Reading a minibinder's interface with LolB

The starting design is a 70-residue helical minibinder that lays its second helix across strands of the target, the outer-membrane lipoprotein LolB from an unclassified Thiomonas. Nothing here has been tested at the bench: all structures and effects on binding are model predictions.

Target sequence: MRSIDLTRRAAASLIVLALVGCATPRRVAVCPAAWSGRIAVTQGDAQHGLYGNFRLQLGKGGGSFDLLSPLGQTLAQARWNEARAQVDDGHGVREFASFEAMAQATIGLPLPRAALQDWVRGEPSAALPSTPLADGGFAQLGWDVRVEREAGRVRLLRASRATGEPARVSLVFDASCAQVK

Starting design: SFRELIEEYIALYRQLVEAVDEDDKEVYLEQLEELERAGEEDPEDPAAEARLREKIPEAREELREARARR

In silico complex, binder last:
Amino acid sequence: MRSIDLTRRAAASLIVLALVGCATPRRVAVCPAAWSGRIAVTQGDAQHGLYGNFRLQLGKGGGSFDLLSPLGQTLAQARWNEARAQVDDGHGVREFASFEAMAQATIGLPLPRAALQDWVRGEPSAALPSTPLADGGFAQLGWDVRVEREAGRVRLLRASRATGEPARVSLVFDASCAQVK
Amino acid sequence: SFRELIEEYIALYRQLVEAVDEDDKEVYLEQLEELERAGEEDPEDPAAEARLREKIPEAREELREARARR
Repeated sequence: MRSIDLTRRAAASLIVLALVGCATPRRVAVCPAAWSGRIAVTQGDAQHGLYGNFRLQLGKGGGSFDLLSPLGQTLAQARWNEARAQVDDGHGVREFASFEAMAQATIGLPLPRAALQDWVRGEPSAALPSTPLADGGFAQLGWDVRVEREAGRVRLLRASRATGEPARVSLVFDASCAQVK
Repeated sequence: SFRELIEEYIALYRQLVEAVDEDDKEVYLEQLEELERAGEEDPEDPAAEARLREKIPEAREELREARARR
């Protein structure tokens, strides 16, 4: 547990480690406020799929999500705060009363805004009922969430709808955290 | 040229699909399929070649990391 990395985050974590500058692998257990990686969303038949690279930024009360093609072209941009959310996918801007409403309408997952921060860290929201799963994941909101970690950070997050029409959201995170812009 | 870069990038993605963990393959396969479709058309985005030049080194590093994890 103790290493030279403790000097960079000793107060923040007796177990959680470390702002690493350059060479030292490692040791940020949680990305600060931005994530990037790959996303795949499937629902029932092949009618609604979202595939691409993502950038996710979370701040106080709000956030943003960008979906990019493998060539780096922006396919969709979502933005939200405590009062509303919107998505621009090039066919116009759709507005929603909340992040939860946007998530329900776009990917079929009525995820409360606060729970997003927990799920991307591989944890269920403490404000909602959850059940541990045998594989180290959790069930929450009617979805089974599989989590795999590497070096203390979430590498894979895969949410599958437990009942009803099949649906799956898969996130494969980049090994390093995205830069906040 | 765009054609040369896109062919190199597709070849890297095929290697990535082979190298990543089985549980990750679904996500990479979907991106490979989209990339192969994009490679069949002339780009309408003049920045596409420049983005490929940035993406290829990132993909090579990702491939190296995936292989090292095995």

At one end of the interface, the binder's Y9, L35 and L52 gather around L71 in a target loop. In the middle, binder V27, Y28 and Q31 meet the target's R38. At the other end, acidic binder residues face target arginines. Each candidate is compared with the parent, the best design so far.

Binder D23, early in helix 2, forms a salt bridge with target R146 and a backbone hydrogen bond to R158, and lies near the like-charged E148. What's the likely effect of D23E? No real change in binding is predicted. The glutamate keeps these interactions and also reaches target R155 and L156. The extra reach seems to add little when the charge is the same.

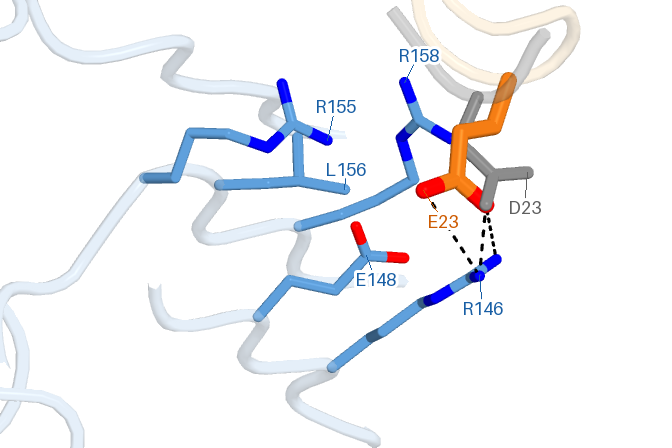
D23E near target R146, E148, R155, L156 and R158, with the old side chain gray, the new one orange and target residues blue. Dashes in these pictures mark polar contacts in a single prediction; the description keeps to bonds found in a majority of the models.

Binder R51, in helix 3, hydrogen-bonds to the backbone of target L71 and rests against G72. Does binding get worse or better with R51L? Worse, the model predicts. Leucine touches L71, but its side chain cannot donate a hydrogen bond, which probably accounts for the loss.

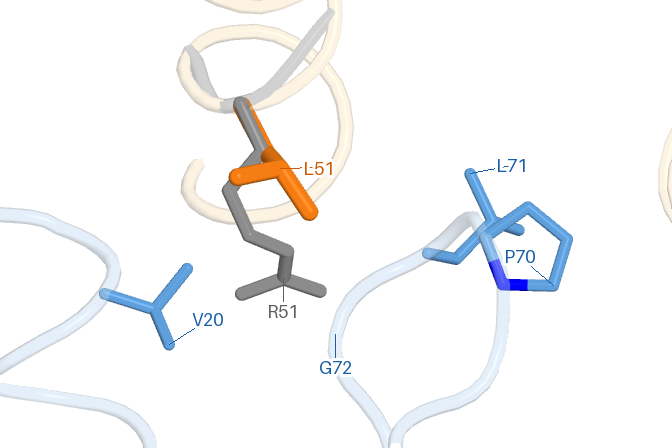
R51L near target V20, P70, L71 and G72, with the old binder laid onto the new pose.

Binder Y28, in helix 2, lies against target R38. In which direction, if any, does Y28F move binding? The prediction shows no shift either way. Phenylalanine still meets R38, although binder D21 loses its salt bridge with target R155. In this parent, the hydroxyl appears dispensable.

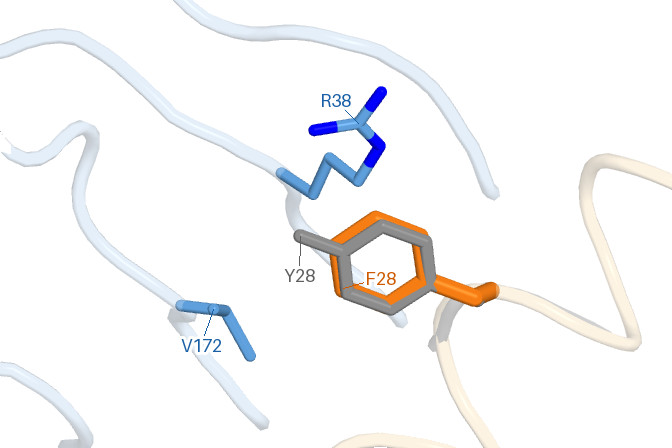
Y28F beside target R38 and V172.

Binder L35, further along helix 2, contacts target P70 and L71. Would L35M be expected to raise or lower binding? It is expected to lower it. Methionine keeps P70 but loses L71, suggesting that branched leucine fits this nonpolar loop better than a slender, flexible chain.

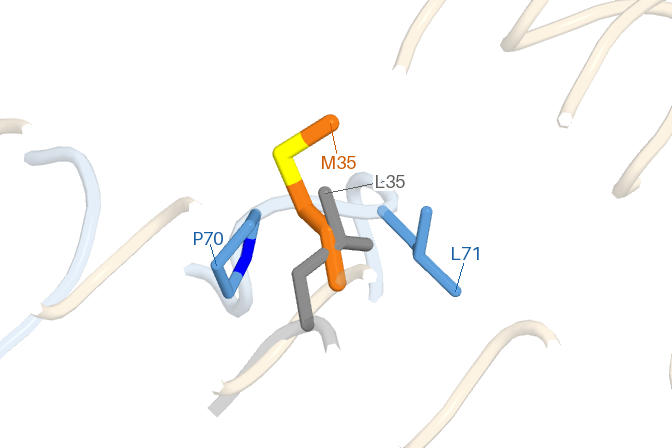
L35M beside target P70 and L71.

The parent still has the ring of Y28 against target R38. Does Y28T impair binding? Yes, predicted binding falls sharply. The model can no longer place the binder reliably, so there are no new contacts to read. Threonine is small and poorly suited to helices, and it plausibly cannot replace a ring's broad contact with arginine.

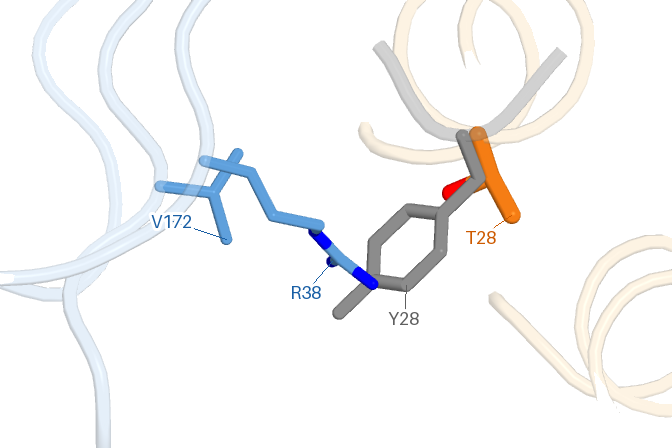
Y28T with target R38 and V172.

Binder D21, in the loop before helix 2, pairs with target R155 but also sits near the negative E148. What is D21N likely to do? Computed binding stays about the same. Asparagine only grazes R155, so the lost attraction and the relieved repulsion may cancel.

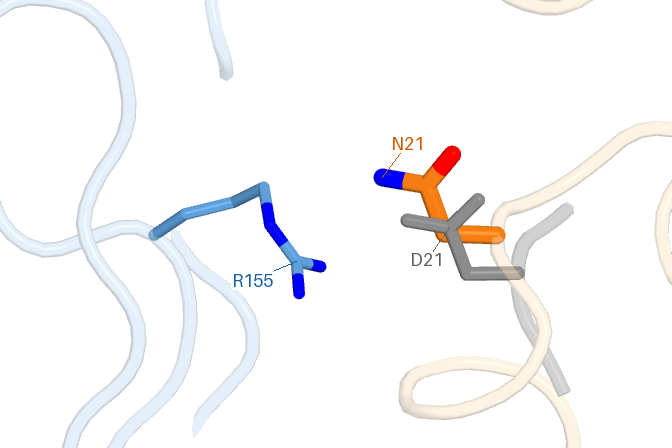
D21N beside target R155.

Binder A38, in helix 2, scarcely reaches target L71. Is binding worse or better with A38M? It is predicted to be better. Methionine settles against L71, probably covering nonpolar surface that alanine leaves open. A38M passes into the parent.

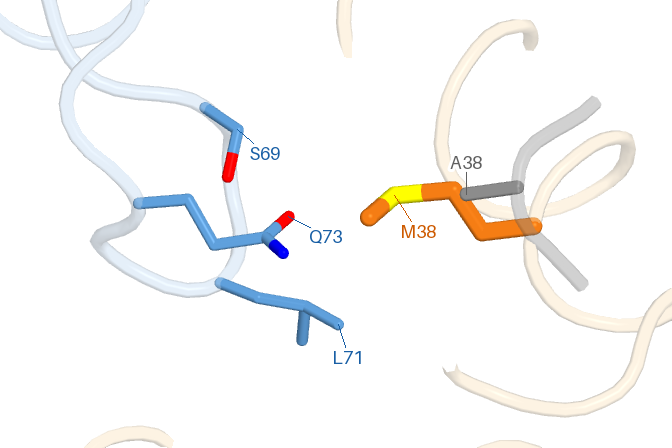
A38M near target S69, L71 and Q73.

Binder E65, in helix 3, makes only a glancing contact with target A175. Which way, if at all, does E65Y send binding? Upward, according to the prediction. Tyrosine lies against A175 and hydrogen-bonds to target E150. A ring with a donor at its tip likely suits this spot better than another negative charge. E65Y is carried forward.

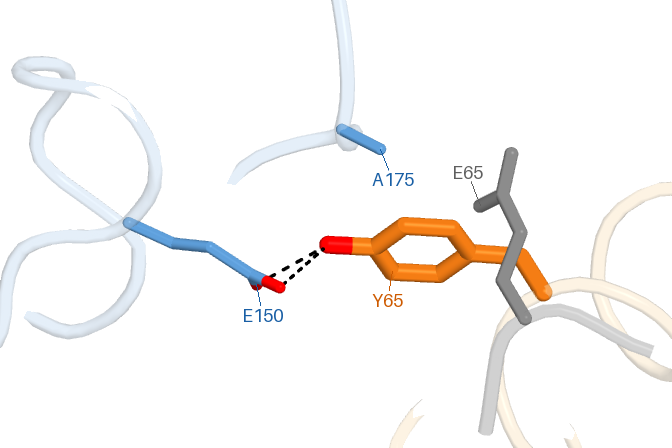
E65Y beside target E150 and A175.

Binder E30, in helix 2, leans on target Y51. Should we expect E30M to raise or lower binding? Neither, as modelled binding is essentially unchanged. Methionine keeps Y51 and adds target A40, but the extra nonpolar contact brings no evident benefit, and the parent keeps E30.

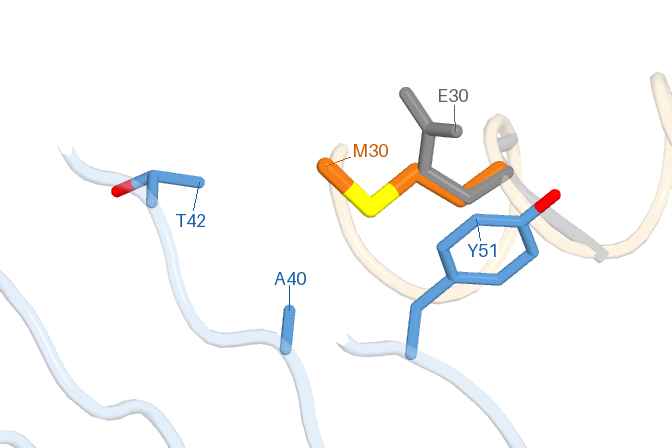
E30M near target A40, T42 and Y51.

Binder Q31, midway along helix 2, hydrogen-bonds to target N53 and the backbone of G52, while touching R38 and P70. Does Q31L impair binding? Yes, predicted binding is weaker. Leucine contacts target R38, Y51, G52 and P70 but forms no hydrogen bonds, and binder D23 loses a salt bridge with target R158. Covering the strand's polar groups without partnering them is a likely cost.

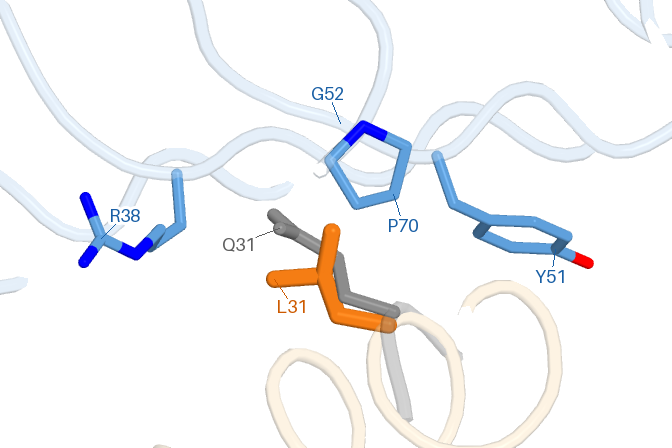
Q31L near target R38, Y51, G52 and P70, with the old binder laid onto the new pose.

The parent's Q31 still offers its amide to target G52 and N53. What's the likely effect of Q31N? A gain in binding is predicted. Asparagine hydrogen-bonds to the backbone of target I39 and G52 and touches Y51. The shorter amide may fit the strands more closely, though other contacts move too: binder I6 gains target L71, while binder Y9 leaves that loop. Q31N joins the parent.

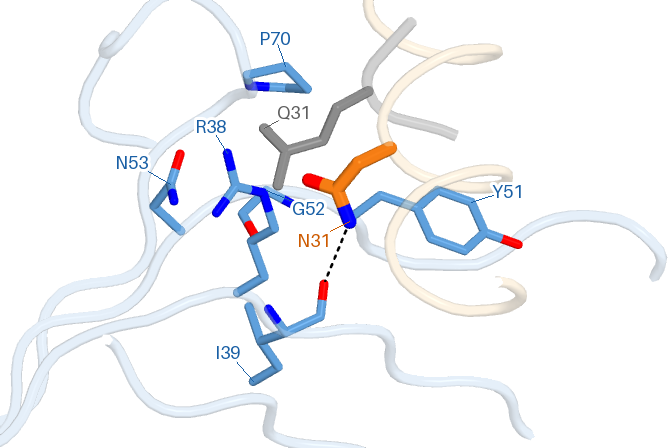
Q31N among target R38, I39, Y51, G52, N53 and P70.

Binder N31 now bonds to the backbone of target I39 and G52. Does binding get worse or better with N31F? Much worse, in the prediction. The ring contacts target R38, G52, N53 and P70, but the backbone hydrogen bonds vanish, as does a bond from binder Y28 to target R38. Like leucine, phenylalanine cannot satisfy these polar groups, and its bulk probably adds to the penalty.

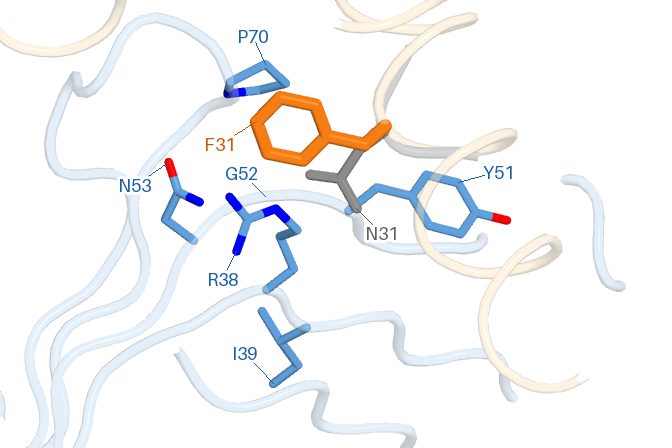
N31F among target R38, I39, Y51, G52, N53 and P70.

Binder D24, in helix 2, forms a salt bridge with target R155 and touches V172, while binder K55, in helix 3, rests on target L71. In which direction, if any, do D24L and K55Q together move binding? Predicted binding goes up. The pose shifts, with L24 against target L156 and V172, and Q55 just brushing P70. Binder Y9 regains target L71, and binder D21 pairs with target R158. Leucine plausibly suits its nonpolar neighbors, but neither substitution is tried alone, so neither can take the credit. Both are carried forward.

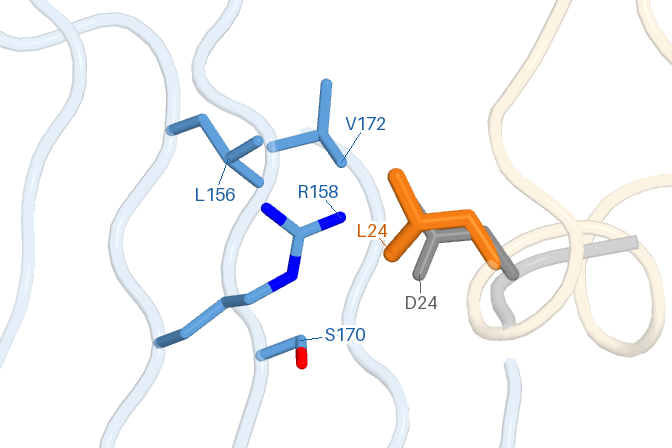
D24L near target L156, R158, S170 and V172, with the old binder laid onto the new pose.

In this parent, binder E30 still rests on target Y51. Would E30H be expected to raise or lower binding? It is expected to leave binding about level. Histidine keeps the contact and adds a hydrogen bond to the backbone of Y51. As with methionine, an added contact makes little difference, so the position seems tolerant. E30 stays.

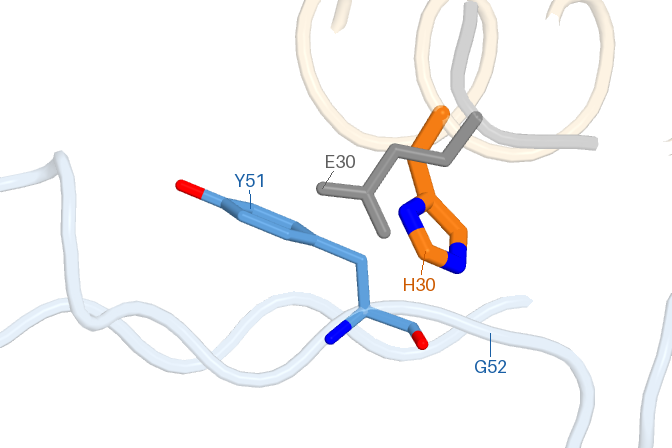
E30H beside target Y51 and G52.

Binder Y28 continues to lie against target R38. Does Y28F impair binding in the current parent? Yes, the predicted loss is large, although the same substitution was neutral earlier. Phenylalanine touches target R38 and V172. Elsewhere, binder V27 loses target G52, binder E61 loses its salt bridge with target R155, and binder R51 nears the like-charged target R55. The ring's own contacts do not explain the drop, but a substitution tolerated in one parent evidently needs rechecking in another.

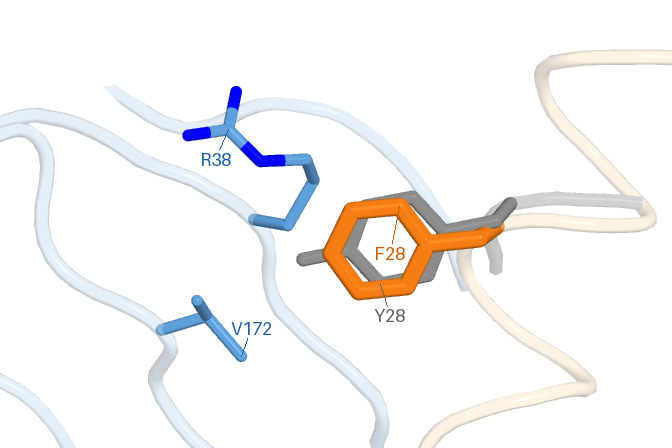
Y28F with target R38 and V172.

The best design overall carries D24L, Q31N, A38M, K55Q and E65Y. It is predicted to bind far better than the start, and its interface is modelled with confidence.

Final design: SFRELIEEYIALYRQLVEAVDEDLKEVYLENLEELERMGEEDPEDPAAEARLREQIPEAREELRYARARR

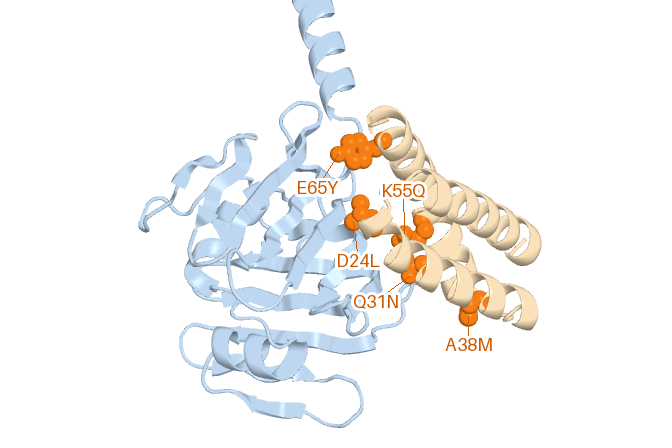
The final complex, with the target pale blue, the binder pale orange and side chains that differ from the start as orange spheres.

At the target's P70 and L71 loop, the predictions favor nonpolar cover, with leucine at binder position 35 and methionine at 38, supported by binder Y9 and L52. Arginine is preferred to leucine at binder position 51, although its hydrogen bond is absent from the final model.

On the strands, they favor a small amide at binder position 31, where asparagine ends up bonded to target N53, and tyrosine at 28 against target R38. Toward the charged end, they favor tyrosine at binder position 65, finally resting on target E150 and R155. Leucine at 24, against target L156 and V172, is supported only together with glutamine at 55. Acidic binder residues pair with the surrounding target arginines, while binder positions 21, 23 and 30 tolerate the substitutions tried.

The predictions argue against leucine or phenylalanine at binder position 31, methionine at 35, and giving up the ring at 28, or even its hydroxyl in the final design. Added contacts appear to help most when they match the target's chemistry and leave its polar groups with partners.